# Mutating an antibody against a ParB/sulfiredoxin domain

The target, a ParB/sulfiredoxin domain-containing protein from Actinomycetota: MAVKWLDDPEDHDYDAAADYLSMLAEEATVTATVNALKSAKPVYREAKDILRAARLALLPPDNPHVRSDVNKIGHGKKLSPILLVRGTPADALQIADGYHRVCASYLTDEDTAIPCRLVSWVPKA

The starting antibody Fv, with heavy (HC) and light (LC) chains: VH: QVQLVETGGGLVQPGGSLRLSCEASEITFSSKRMTWVRQAPGKGLEWVSLISSDGYEFLSDSLKGRFTVSRDNSKNTMNLEMNSLRAGDTAVYYCARRDRGKDFIMDVWGQGTTVTVSS VL: AIQLTQSPSSLSASVGDRVTITCQATHDLLFSRNWYQQKPGKAPKLLIYDTSTLHTGVPSRFSGSGFGTTFTFTISSLQPEDIATYFCHQRYLPLSIFGPGTKVEIK

A model of the two together, with the target as the first chain:
């Protein structure tokens, strides 16, 4: 069964990304970076590569959010594309929104091509 | 053409331990999810475990705490550590490969290795 | 608990007969429905995946269908080499679950 994806993230996905990124950077930088995400073109990445680049573990399938996303996939529902922020080569990739969706996709098929929006941090002017 | 070969089966007393190994004959092992399936004498197939290409372990609920699955991609092997063995663990143990793709299937199987737990 | 059941548990039929095996899940598990063949002393062999797709090299006399909690496997014209036990299989992520098997014999 193939994972189905929305063409674009939803507004609340960008809000979630902003909340997450505010733990890492000041408001002006977060706002600029989220605006860049809204303008980014889709790229496709496999779940295993995203997790490895982010240095994050696969969350277990009994995690409530992962299970919820697995159930969506099983019902043929579409998932929101993943929001990613690239730092320096020394920094881990930030999954600004969609970590549970990446995990659910991994559990379904490790080789699933996941639509992502990927930008670098945008410094404030 | 992939061949899977299981080793490590044998006779063991209840409460004992065994380590099974599954070796793949081709260089693509590291890109494949791997599965253990067992079959008690005269019984059906029972899924034991799955290990992802990155080494994430998934076990049947009844075996958690007693069995552990792992892999060593540099040696093209998957291992099953079996502890606190019981008579009910007597079975032929097969390794099987999930192919890359959009679905969960097991289209390559080894010939199996026999574990006998007897008092 | 989540289970697959199969009916019948065994059957005996003549060469050329149509044979149907039914698999039933305790509830809709959402993911792929598969069928495996096992001959005595041999490892299982995948026949059908994703409910109805024949695996490479599987004869066209084998077929599968179903939806929801019930799926079926059919041999349109039983051949002597089809003597085996047939297992239904389904994913319940991350788990993989087999039915108890159906033994097929020739009269």
């Amino acid at each position: 069964m193939a994972v189905k994806w929305l063409d674009d993230p939803e507004d609340h996905d960008y809000d979630a990304a902003a909340d997450y990124l505010s733990m890492l950077a000041e408001e002006a930088t977060v706002t600029a970076t989220v605006n860049a995400l809204k303008s980014a073109k889709p790229v496709y990445r496999e779940a295993k590569d995203i997790l490895r680049a982010a240095r994050l573990a696969l969350l277990p399938p009994d995690n409530p959010h992962v299970r919820s996303d697995v159930n969506k996939i099983g019902h043929g529902k579409k998932l929101s594309p993943i929001l990613l922020v690239r730092g320096t080569p020394a920094d881990a990739l930030q999954i600004a929104d969609g970590y549970h969706r990446v995990c659910a996709s991994y559990l379904t098929d490790e080789d699933t091509a996941i639509p992502c929006r990927l930008v670098s941090w945008v410094p404030k002017a | 053409q992939v061949q899977l070969v299981e080793t490590g089966g044998g006779l063991v007393q209840p409460g004992g331990s065994l380590r099974l190994s599954c070796e793949a004959s081709e260089i693509t092992f590291s890109s494949k999810r791997m599965t253990w399936v067992r079959q008690a004498p005269g019984k059906g197939l029972e899924w034991v475990s799955l290990i992802s290409s990155d080494g994430y372990e998934f076990l049947s609920d009844s075996l958690k705490g007693r069995f552990t699955v792992s892999r060593d991609n540099s040696k093209n092997t998957m291992n099953l550590e079996m502890n606190s063995l019981r008579a009910g663990d007597t079975a032929v143990y097969y390794c099987a490969r999930r192919d890359r793709g959009k679905d969960f299937i097991m289209d390559v199987w080894g010939q199996g290795t026999t574990v006998t737990v007897s008092s | 608990a989540i289970q697959l059941t199969q009916s019948p548990s065994s059957l005996s039929a003549s060469v050329g007969d149509r044979v149907t095996i039914t698999c039933q899940a305790t509830h809709d598990l959402l993911f792929s429905r598969n069928w495996y063949q096992q001959k005595p002393g041999k490892a299982p062999k995948l026949l059908i995946y994703d409910t109805s797709t024949l695996h490479t090299g599987v004869p066209s006399r084998f077929s599968g269908s179903g939806f929801g909690t019930t799926f079926t496997f059919t041999i349109s014209s039983l051949q002597p080499e089809d003597i085996a036990t047939y297992f239904c299989h389904q994913r319940y992520l991350p788990l993989s679950i087999f039915g108890p098997g159906t033994k097929v014999e020739i009269k």

The site combined helical residues, including Arg67, Val70, Gly74 and Tyr106 to Thr108, with loop residues such as Leu58, Pro61 and the acidic run Asp109, Glu110 and Asp111. Antibody residues are marked HC or LC and numbered sequentially along each chain; unmarked residues are the target's. Every structure and binding effect here was computed, not measured.

1. The first candidate paired HC R100S in CDR-H3 with LC L30E in CDR-L1. HC Arg100 had no stable contact, while LC Leu30 lay against Gly74 and His75. Predicted affinity was about the same, so neither mutation was kept. LC Glu30 hydrogen-bonded to His75, but HC Tyr56 lost its bond to the Leu58 backbone, perhaps an even trade.

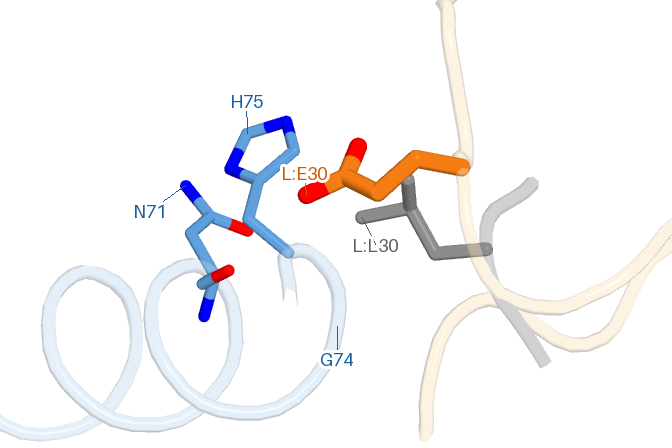
LC L30E beside Asn71, Gly74 and His75, with the old side chain gray, the new one orange and the target's residues blue. Each close-up shows one of several predicted models, with close polar atoms joined by dashes; the description keeps to bonds found in a majority of the models.

2. HC G101Y put a ring on a CDR-H3 position that only grazed Asp109 and Asp111. Computed binding hardly moved, and the glycine stayed. The tyrosine found no lasting partner, so its bulk apparently added little.

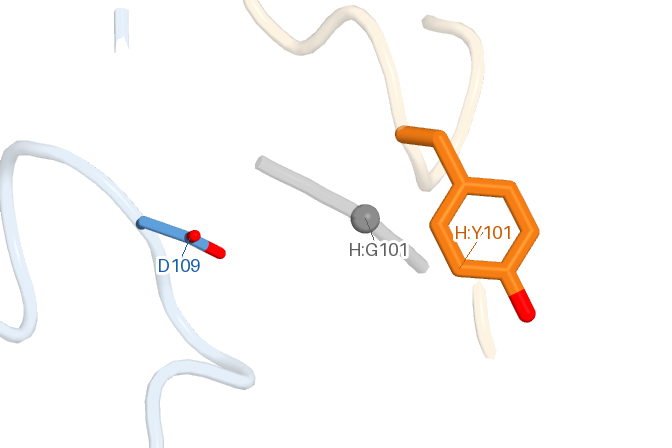
HC G101Y near Asp109.

3. This candidate combined HC R100E and D103W with LC F31N and L93Y. HC Arg100 was unengaged, and HC Asp103 brushed Met1 and Asp109. LC Phe31 covered Val70, Ile73 and Gly74, while LC Leu93 in CDR-L3 touched Val70 and Thr108 and bonded to Arg67 through its backbone. Predicted affinity was far lower, and the set was dropped. No reliable complex emerged. Disturbing both hydrophobic contacts with Val70 was a plausible cause, though untested alone.

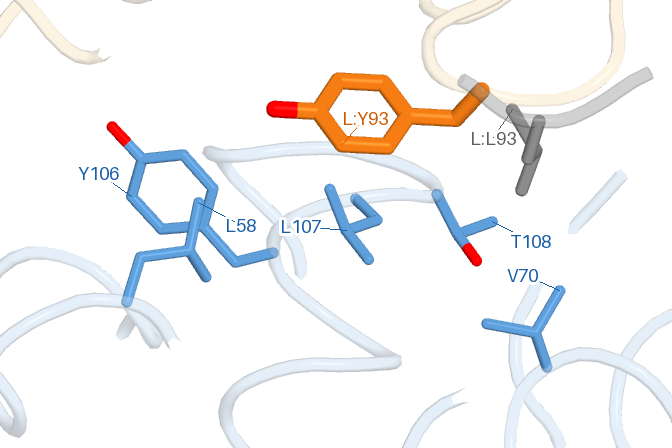
LC L93Y, overlaid on the earlier pose, with Leu58, Val70, Tyr106, Leu107 and Thr108.

4. HC S52G and D54N changed two CDR-H2 residues that hydrogen-bonded to Tyr106, while LC L30M and L93M replaced the leucines at Gly74 and Val70. Computed binding went down steeply, and all four were discarded. The model could not place the antibody with confidence. Glycine lacks serine's hydroxyl, which may have mattered, but the blame could not be assigned.

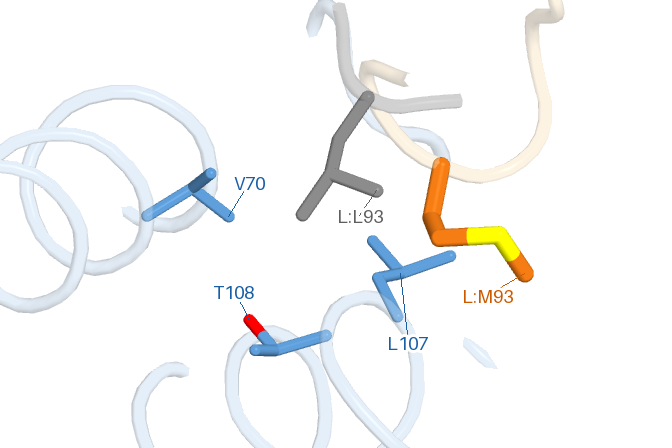
LC L93M with Val70, Leu107 and Thr108.

5. HC S52T added a methyl group to the serine that touched and hydrogen-bonded to Tyr106. Predicted affinity was far higher, making this the best design so far. Threonine kept both interactions, while HC Arg33 gained a bond to the Tyr106 backbone and HC Asp54 settled against that residue. The branched side chain probably steadied the loop while preserving the hydroxyl.

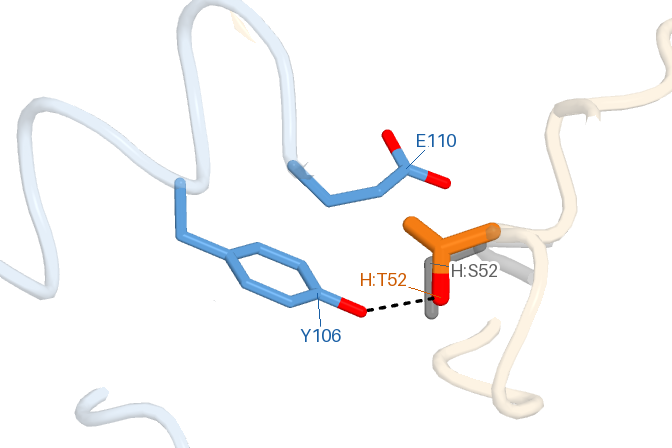
HC S52T with Tyr106 and Glu110.

6. HC R33Y replaced the CDR-H1 arginine that formed a salt bridge with Glu110 and hydrogen-bonded to the backbones of Tyr106 and Leu107. Computed binding went down sharply, so the arginine remained. The binding pose became uncertain, probably because tyrosine offers neither a positive charge nor several hydrogen-bond donors.

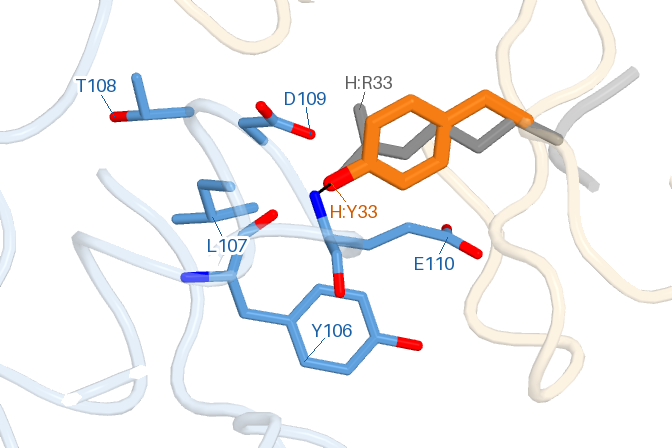
HC R33Y beside the stretch from Tyr106 to Glu110.

7. HC F58M swapped out the CDR-H2 ring resting on Leu58, Pro61 and Leu107. The candidate was set aside with a much lower predicted affinity. Methionine reached only Leu107, and HC Tyr56 lost its bond to the Leu58 backbone. A flexible chain seemed unable to span this hydrophobic patch as a broad ring did.

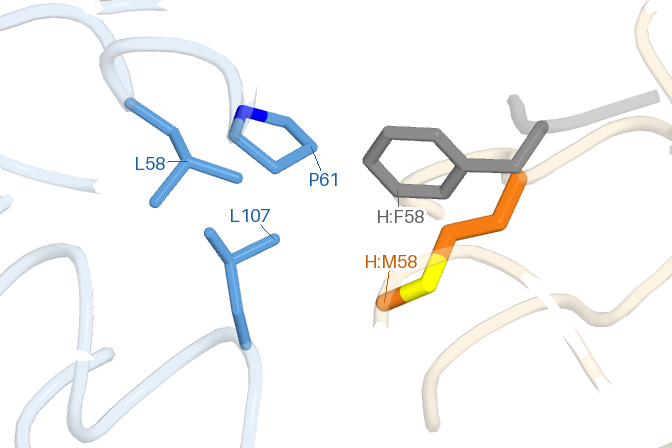
HC F58M with Leu58, Pro61 and Leu107.

8. Next came HC F58L and D103S with LC F31Y and Y92D. The two phenylalanines covered the patches around Pro61 and Val70, HC Asp103 skimmed Met1, and LC Tyr92 skimmed Arg67. Computed binding went far down, and nothing was retained. LC Asp92 gained a salt bridge with Arg67, but HC Leu58 held only Pro61. LC Tyr31 left Val70 and Ile73, reaching Met1 and Gly76 and bonding to Lys4. The new polar contacts apparently could not repay the lost packing.

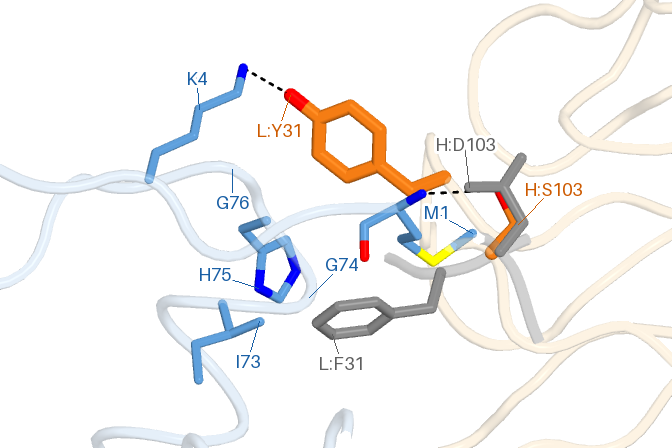
LC F31Y and HC D103S, with the old antibody overlaid on the new pose, near Met1, Lys4 and Ile73 to Gly76.

9. HC Y56R exchanged the CDR-H2 tyrosine that leaned on Leu58 and Tyr106 and hydrogen-bonded to the Leu58 backbone. Predicted affinity was much lower, and the mutation was rejected. No dependable pose was found, suggesting that a charged chain was a poor substitute for the ring.

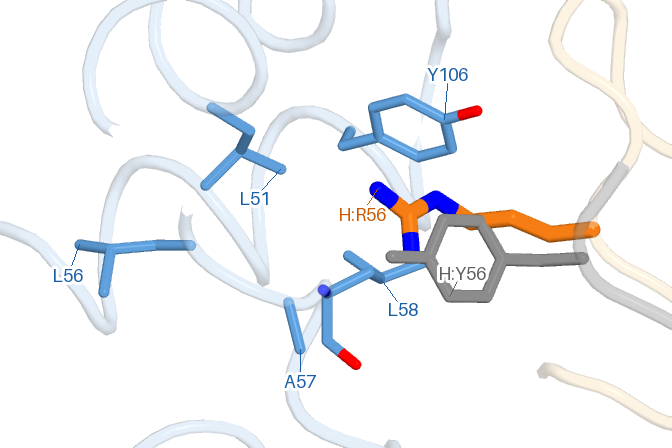
HC Y56R among Leu51, Leu56, Ala57, Leu58 and Tyr106.

10. HC D54M removed a carboxylate that touched and hydrogen-bonded to Tyr106. Computed binding went down, so the aspartate stayed. Methionine contacted Lys48 and Tyr106 and bonded to the latter through its backbone, but HC Tyr56 slipped off Tyr106. The longer side chain may have unsettled the loop.

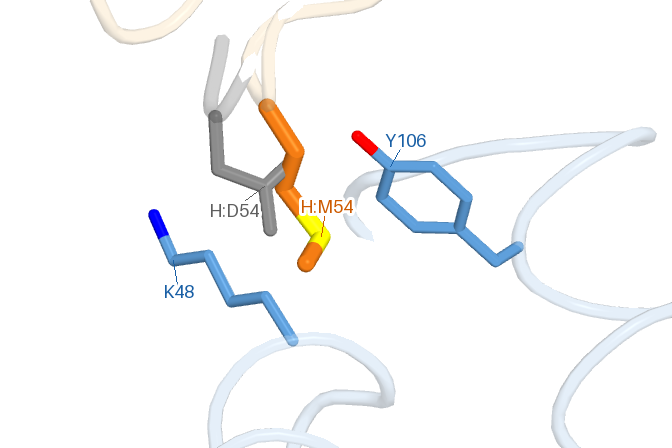
HC D54M with Lys48 and Tyr106.

11. This candidate joined HC R33I and Y56E to LC L30N and F31K. The old HC residues held Glu110, Tyr106 and Leu58, while the LC pair lined the helix around Gly74. With predicted affinity far lower, it went no further. The complex could not be modelled reliably. Both HC positions had already proved sensitive, so the result said little about either LC mutation.

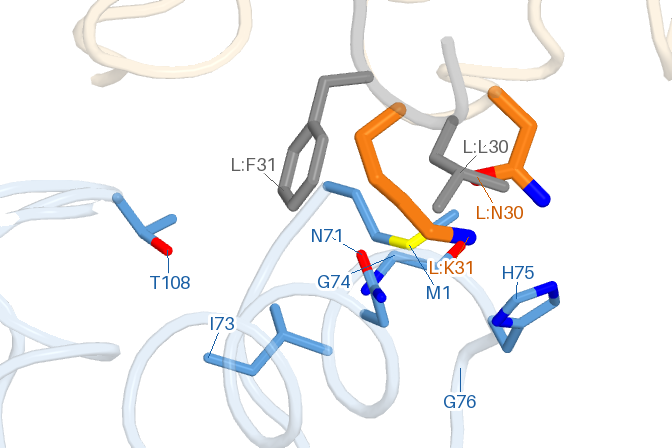
LC F31K and L30N, overlaid on the earlier pose, near Met1, Asn71, Ile73 to Gly76 and Thr108.

12. HC R33N and R98L removed salt bridges, the first to Glu110 and the second, from CDR-H3, to Asp109 and Asp111. LC F31W and Y92V changed the rings on Val70 and just beside Arg67. Computed binding went down heavily, and the set was abandoned. The pose shifted: HC Asn33 kept only a hydrogen bond to Glu110, HC Leu98 had no stable partner, and LC Trp31 traded Ile73 for Met1. Losing two positive charges opposite the acidic loop likely contributed.

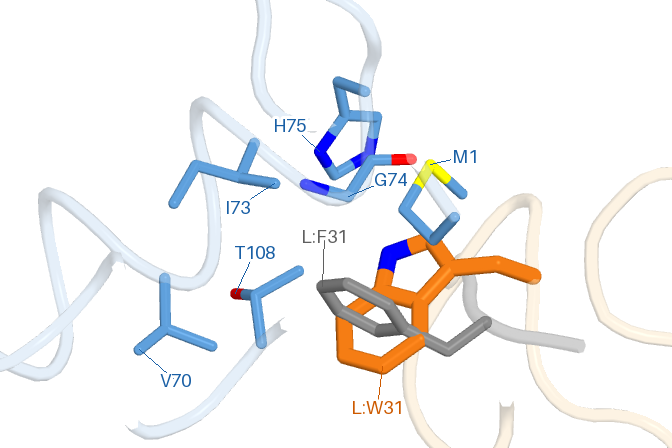
LC F31W with Met1, Val70, Ile73, Gly74, His75 and Thr108.

13. LC L29V and L30N altered adjacent CDR-L1 leucines, the first without steady contacts and the second against Gly74 and His75. Predicted affinity was higher, and this became the best design so far. Both new residues only brushed Gly74 and His75, with LC Asn30 also grazing Met1. Those contacts did not explain the gain.

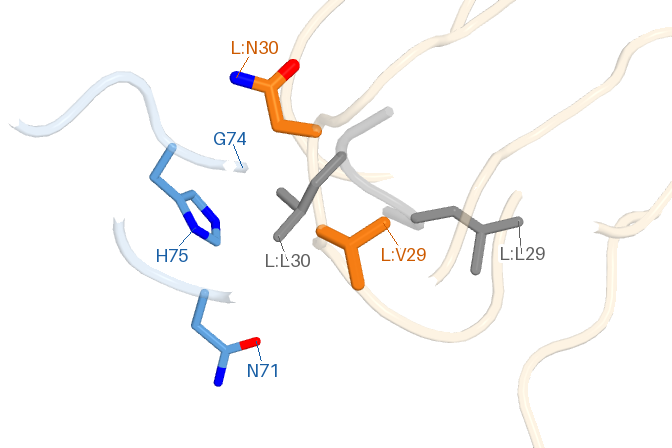
LC L30N and L29V near Asn71, Gly74 and His75.

14. HC S53T, E57Q and I105A came with LC V29L, a reversion. HC Ser53 hydrogen-bonded to Glu110, the other two HC residues had no lasting contacts, and LC Val29 grazed Gly74 and His75. Computed binding went up, and all four were kept. HC Thr53 preserved the Glu110 bonds, and HC Arg100 now formed a salt bridge with Asp109, although two LC hydrogen bonds disappeared. Closer engagement of the acidic loop may have helped, but no single mutation could be credited.

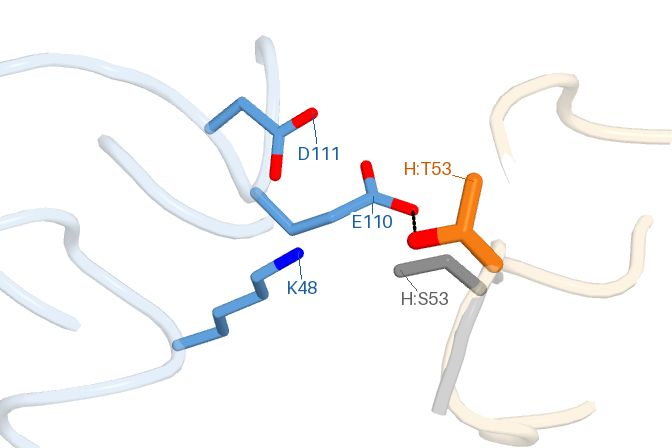
HC S53T with Lys48, Glu110 and Asp111.

That candidate was the best overall, with a confidently modelled interface and far higher predicted affinity than the start. It carried HC S52T, S53T, E57Q and I105A, plus LC L30N.

Its sequence: VH: QVQLVETGGGLVQPGGSLRLSCEASEITFSSKRMTWVRQAPGKGLEWVSLITTDGYQFLSDSLKGRFTVSRDNSKNTMNLEMNSLRAGDTAVYYCARRDRGKDFAMDVWGQGTTVTVSS VL: AIQLTQSPSSLSASVGDRVTITCQATHDLNFSRNWYQQKPGKAPKLLIYDTSTLHTGVPSRFSGSGFGTTFTFTISSLQPEDIATYFCHQRYLPLSIFGPGTKVEIK

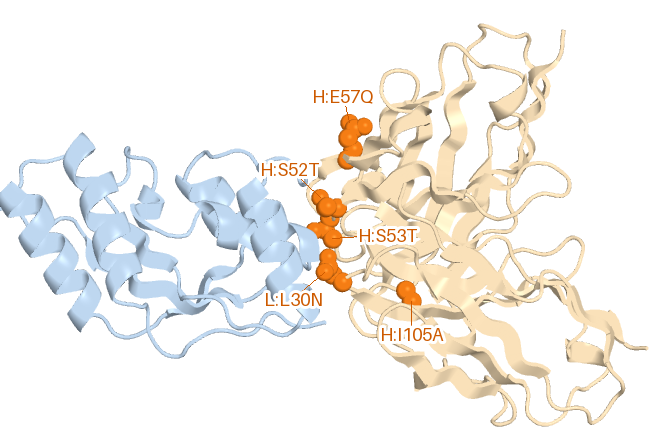
The final complex, with the target pale blue, the antibody pale orange and side chains that differ from the start as orange spheres.

Against this target, the predictions favored positive charge facing the acidic loop, with HC Arg33 at Glu110 and, in the final model, HC Arg100 at Asp109 and Asp111. Around Tyr106 and Glu110 they favored short hydrogen-bonding side chains: threonine at HC 52, serine or threonine at HC 53, and aspartate at HC 54. The hydrophobic patches suited the rings of HC Tyr56 and Phe58, and the best models also kept LC Phe31 and Leu93 on Val70. LC 30 tolerated polar residues. The changes to avoid were removing HC Arg33, replacing the CDR-H2 rings with flexible or charged chains, and giving up established packing for new polar contacts.